Designing a nanobody against an acyl carrier protein

The site on this acyl carrier protein, from an unclassified Candidatus Accumulibacter, posed a problem of mixed chemistry. Its mostly helical surface placed methionine, leucine and isoleucine side chains right beside aspartates and glutamates, so a binder had to cover greasy patches while accommodating the neighboring negative charges. All structures and outcomes here came from a computational model, and remain plausible predictions that no measurement has checked.

Target sequence: MNELFALIAAALKLPPSAIEPGTSMKNTPAWDSLAHMELIIGIEDRYQVILDADEIADMSSVASIITQLAKRGLVDDAA

Starting nanobody: EVQLQESGGGLVQAGGSLRLSCAASGSTLTIGFAGWYRQAPGKQREVVAVIDGDGDARYVDSVKGRFTISRDNAKNTVYLQMNSLKPEDTAVYYCNVLATGDTSSYEWGKGTLVTVSS

Computed backbone of the complex, before any changes:
């Protein structure tokens, strides 16, 4: 979980303290299309997966990213 | 099923130019979002340029002013014009599209090698 937040913060070029479950493309100007794809490929490289279009469509917020990765068993949602 | 075909890579001297093309085929899809990415030996993939369905383009700082991403929706093709090439631009360049239509698709190309000699 902390690794995911660090990955998201790095892709958005924000401090980790700025990342919370409500952080989304709608409320975060730094989360533009370039940062979004950097985040997506960072996830794929870190977890050694290839995401599909439906998963990516549901990855517009930190909370939804956690949900999609938890469905694949890649993160622990309870810790 | 969407298939991607990259072309335009090759060997070029520093200061030269190349134009990469990425043609999407296999269904009646509209490219909604596309990008060019690159991976140099021993490095992770990096985003180079992205373009959305409205034509809004974004670039990584290292290529701003030198590279231009564009799209031709009639041909379902995305381009990367690379000018003022430097040896550090040497990499395998990958196209990726997020296509829209009746069924969404997220596809990566197989890559095209760009080698910039000093």

Residues were numbered sequentially along each chain, without an antibody numbering scheme. In the starting model, the binder's framework residues Y37, V47 and W108 covered the target's L34, M37, E38 and I41, while binder R45 formed salt bridges with target E44 and D45. Binder F33 in CDR1 and V50 in CDR2 lay around target S33 and M37, and binder R58 paired with target D32. In CDR3, binder Y106 hydrogen-bonded to target E44 and rested against a patch that included target L51, A53 and I56. All edits were made in the binder, each trial building on the current lead, which at first was the starting design.

Trial 1, S104L in CDR3, gave a large predicted loss. The serine had only grazed target A53, and with leucine the model could not place the binder with confidence. The larger side chain may have been awkward at this rim of the interface, but there were no reliable contacts to confirm that.

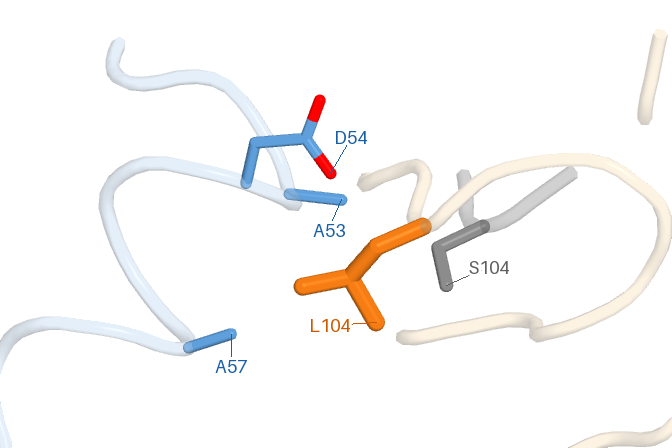
S104L overlaid on the earlier design's pose near target A53, D54 and A57, with the old side chain in gray, the new one in orange and target residues in blue. Each close-up shows one of several predicted models, with close polar atoms joined by dashes; the text goes by what most predictions agree on, which may be fewer bonds.

In trial 2, L98D in CDR3 also produced a large predicted loss. The leucine had rested against target A53, whereas the aspartate variant had no dependable pose. A carboxylate is costly to take out of water, and was probably a poor match for a nonpolar spot on an acidic protein.

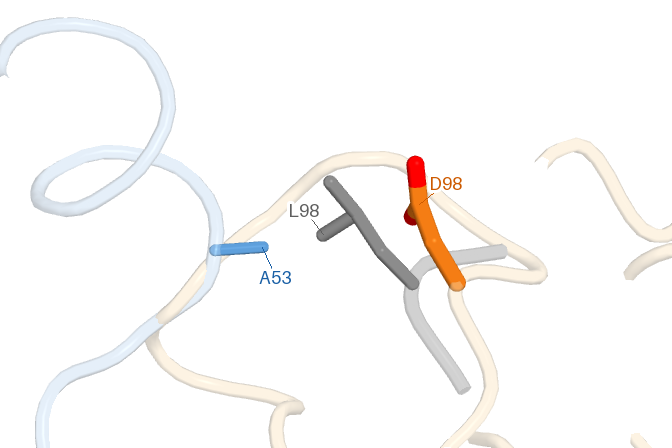
L98D overlaid on the earlier design's pose, beside target A53.

Trial 3 made the CDR1 edit F33L and brought a predicted gain. Leucine touched the same target residues as phenylalanine, S33 and M37. Elsewhere, binder T100 came to rest on target A57, binder L98 now lay against target I56, and binder V50 lost contact with target M37. A smaller hydrophobic side chain may have let the binder settle a little differently. This variant became the current lead.

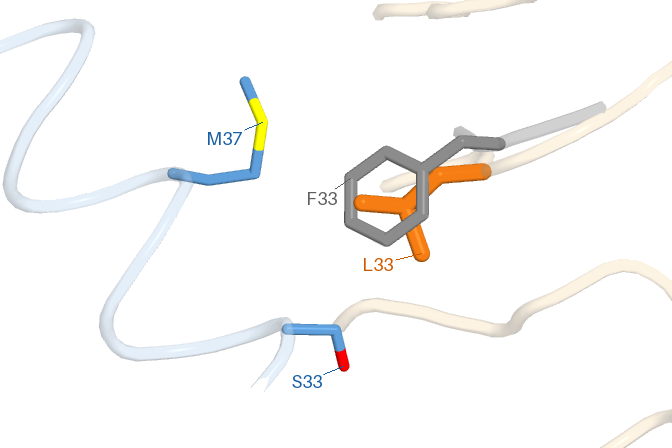
F33L with target S33 and M37.

A predicted loss followed from L98I in trial 4. The leucine had met target I56, but isoleucine met target M37 instead. Binder V47 and V50 picked up contacts with target I41 and M37, respectively, while binder T100 left target A57. Since the two side chains are isomers, shape was the likely issue: isoleucine branches closer to the backbone and may have seated CDR3 less well.

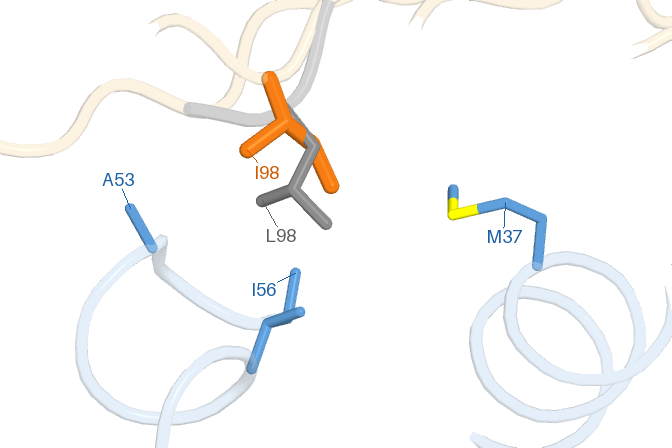
L98I among target M37, A53 and I56.

Trial 5 tested T100Q in CDR3, and the result was a large predicted loss. Threonine had sat against target A57, and no trustworthy pose emerged with glutamine. A compact side chain plausibly suited the alanine's methyl group better than a long, flexible amide did.

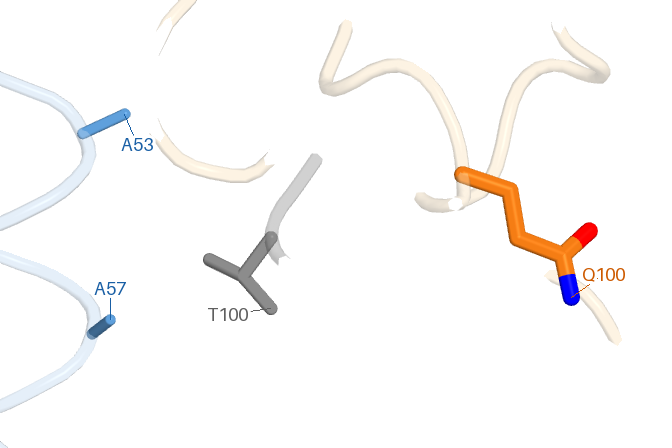
T100Q overlaid on the earlier design's pose, near target A53 and A57.

With L98A, trial 6 came out as a large predicted loss. The leucine had reached target I56, and shortening it to a methyl group left the binding arrangement uncertain. Alanine presumably could not fill the space, suggesting that this position needed reach as well as nonpolar character.

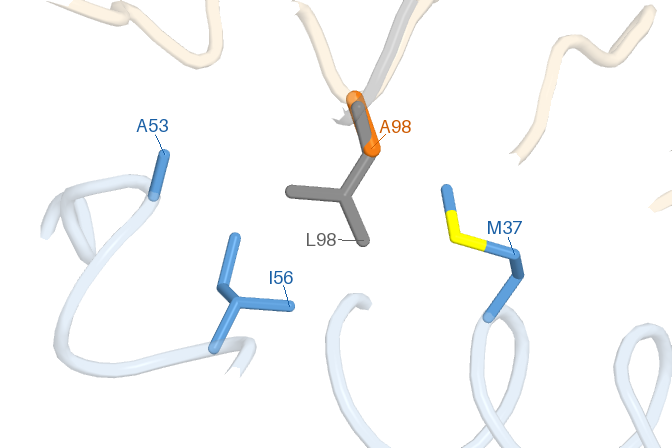
L98A with target M37, A53 and I56.

Trial 7, V50D in CDR2, led to a large predicted loss. The valine had lain against target S33 and L34, but the aspartate variant could not be positioned reliably. The edit probably put a charge against a hydrophobic side chain, and close to the like charge of target D32.

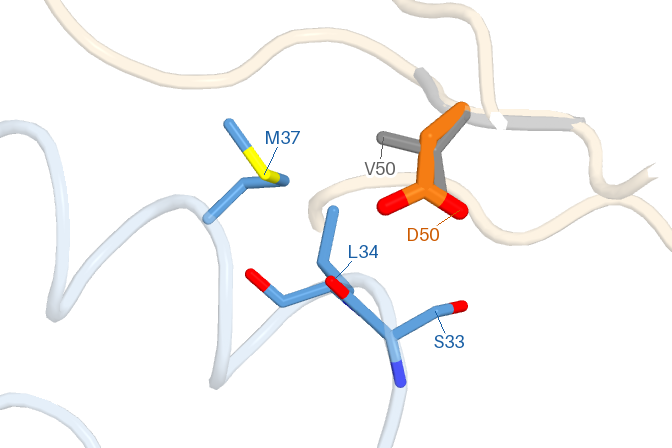
V50D overlaid on the earlier design's pose, near target S33, L34 and M37.

In trial 8, N96S at the base of CDR3 registered a predicted loss. Asparagine had brushed target M37, while serine made no consistent target contact, and binder V50 regained its contact with that methionine. These small shifts did not clearly explain the result, though the asparagine may have helped support the loop.

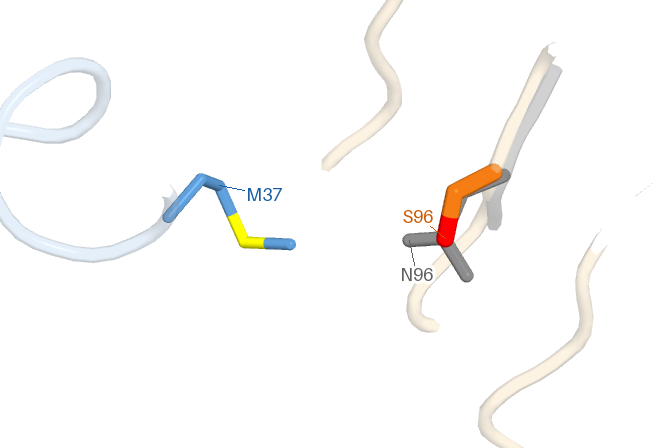
N96S beside target M37.

Trial 9 combined T100Q+S104L, for a large predicted loss. In the current lead, the threonine rested on target A57 and the serine skimmed target A53 and D54. With both enlarged, the model found no convincing pose. T100Q alone had done as much to this same lead, so the share of S104L could not be judged.

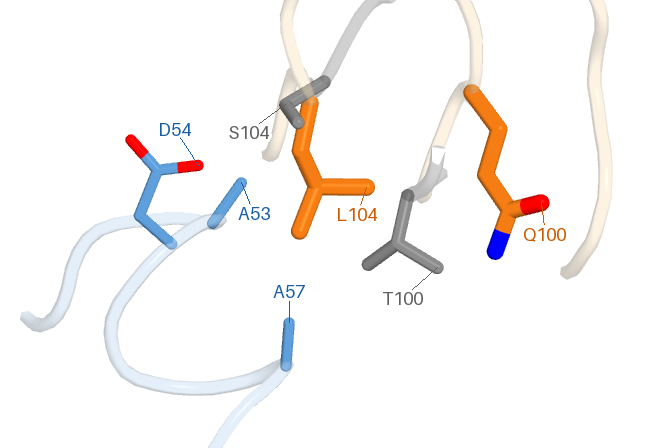
T100Q+S104L overlaid on the earlier design's pose, near target A53, D54 and A57.

T30I+D52E, in trial 10, yielded a predicted gain. Binder position 30 in CDR1 made no lasting target contact as either threonine or isoleucine. In CDR2, the aspartate had also lacked one, but glutamate, longer by a methylene group, formed a hydrogen bond to target S33. That bond offered a plausible explanation, although neither edit was tested alone. Both were carried into the current lead.

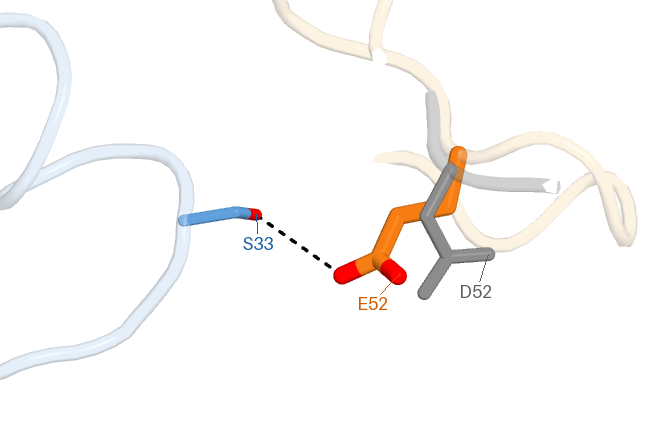
D52E with target S33.

Trial 11 paired G32D+L98I and showed a predicted loss. Binder position 32 in CDR1 had no persistent target contact before or after. At position 98, the leucine's packing on target I56 gave way to glancing contacts with target M37 and I56. Binder E52 added packing against target S33, but binder T100 again left target A57. The pattern resembled that of L98I alone, leaving the effect of G32D unclear.

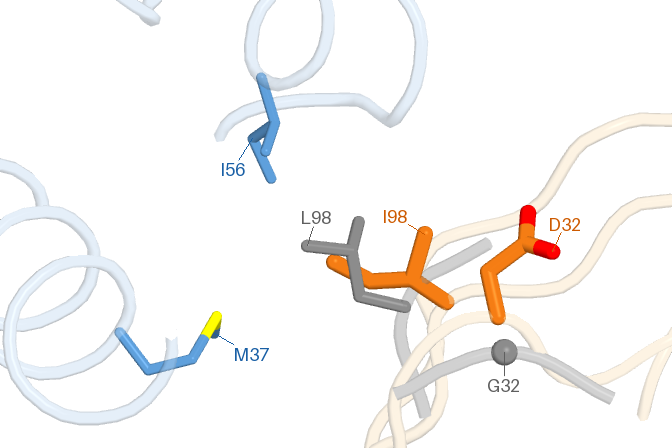
G32D+L98I, with target M37 and I56.

For L33P in trial 12, the predicted loss was large. The leucine had covered target S33 and M37, and the proline variant had no well-defined pose. Proline has less reach, lacks a backbone amide hydrogen and restricts the chain, so it may have both removed packing and distorted CDR1.

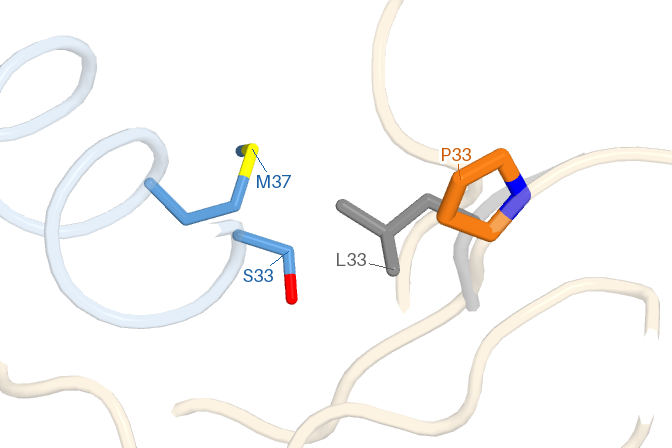
L33P overlaid on the earlier design's pose, beside target S33 and M37.

Trial 13 introduced N96A+L98F, which amounted to a large predicted loss. Alanine still grazed target M37, and phenylalanine still met target I56. Binder V50 and E52 added packing on target M37 and S33, respectively. However, binder T100 left target A57, and binder Y106 lost both its hydrogen bond and its packing with target E44. The bulky ring may have displaced CDR3, but the two edits could not be separated.

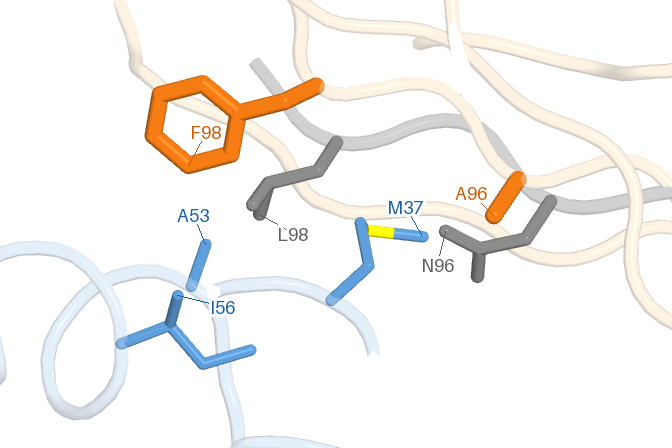
N96A+L98F among target M37, A53 and I56.

Trial 14 applied S104L to the current lead and returned a predicted loss. Like serine, leucine only skimmed target A53 and D54, and it added a faint touch on target A57. A pose survived here, unlike in trial 1, but the extra hydrophobic surface apparently found little to cover beside an acidic residue.

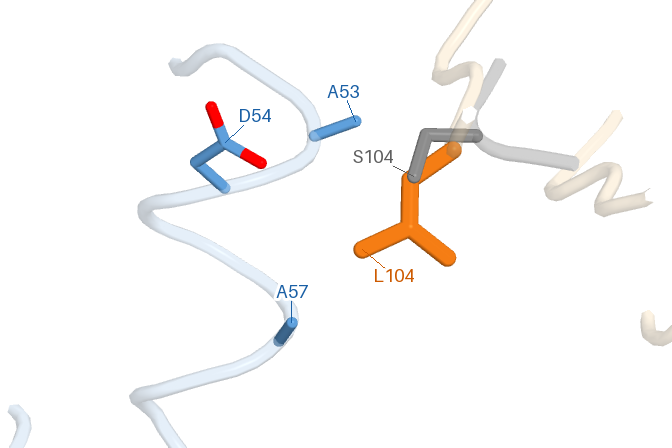
S104L near target A53, D54 and A57.

In trial 15, the CDR2 edit D56T delivered a predicted gain. Neither side chain held a steady contact with the target. Elsewhere, binder R58 gained a hydrogen bond to target S33, binder E52 packed against that serine, and framework Q44 met target D45. The benefit seemed indirect, perhaps because removing a negative charge eased repulsion from the acidic target or freed the nearby arginine. The variant became the current lead.

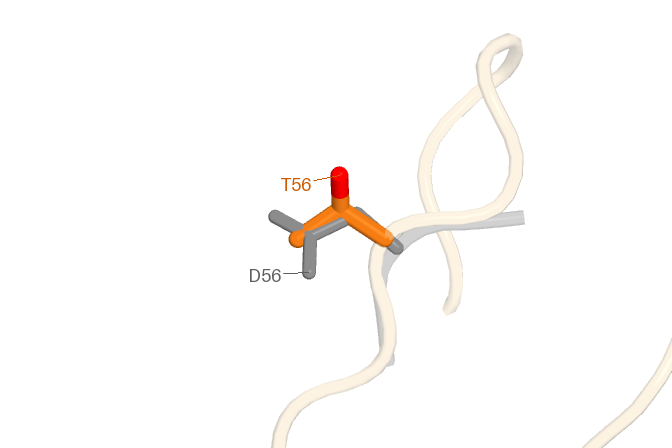
D56T, with no target residue close enough to be drawn.

Trial 16 placed L98I on this lead and incurred a large predicted loss. Isoleucine kept the contact with target I56 and added one with target M37, as did binder V50, yet binder T100 once more lost target A57. That separation accompanied every L98I variant, suggesting that extra contact with the methionine did not make up for a less well seated CDR3.

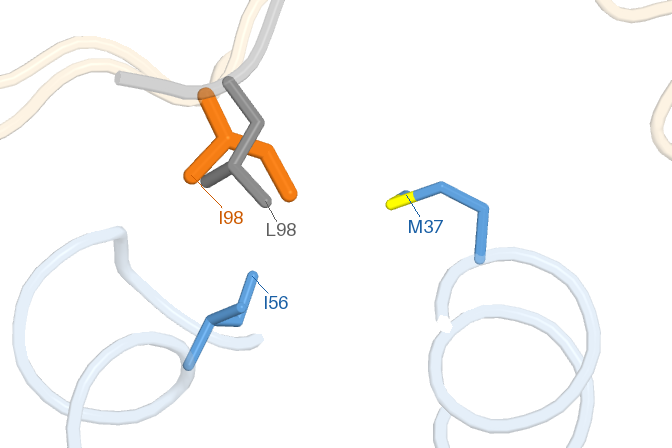
L98I between target M37 and I56.

The best design overall was that of trial 15, carrying T30I+F33L+D52E+D56T. It represented a large predicted gain over the start, and its interface was modelled with confidence.

Final nanobody: EVQLQESGGGLVQAGGSLRLSCAASGSTLIIGLAGWYRQAPGKQREVVAVIEGDGTARYVDSVKGRFTISRDNAKNTVYLQMNSLKPEDTAVYYCNVLATGDTSSYEWGKGTLVTVSS

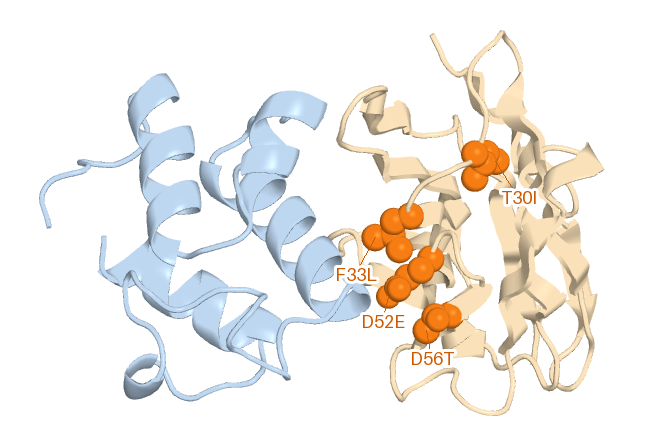
The whole final complex, with the target in pale blue, the binder in pale orange and side chains that differ from the start as orange spheres.

Taken together, the predictions favored nonpolar cover for target L34, M37 and I41, supplied by binder L33, Y37, V47, V50, V60 and W108, with leucine preferred to phenylalanine or proline at position 33. Near target I56 and A57, they favored leucine at binder position 98 and a compact threonine at 100, with asparagine kept at 96 and a small serine at 104. Polar partners completed the modelled interface: binder R45 and Y106 engaged target E44, binder R58 paired with target D32, and binder E52 and R58 hydrogen-bonded to target S33. Of these, R45, R58 and Y106 were never varied, so their importance was inferred from contacts alone, as was that of the framework cover. At binder position 56, neutral threonine was preferred to aspartate. The predictions argued against aspartate at the packing positions 50 and 98, against shrinking or reshaping L98, and against longer side chains at 100 and 104.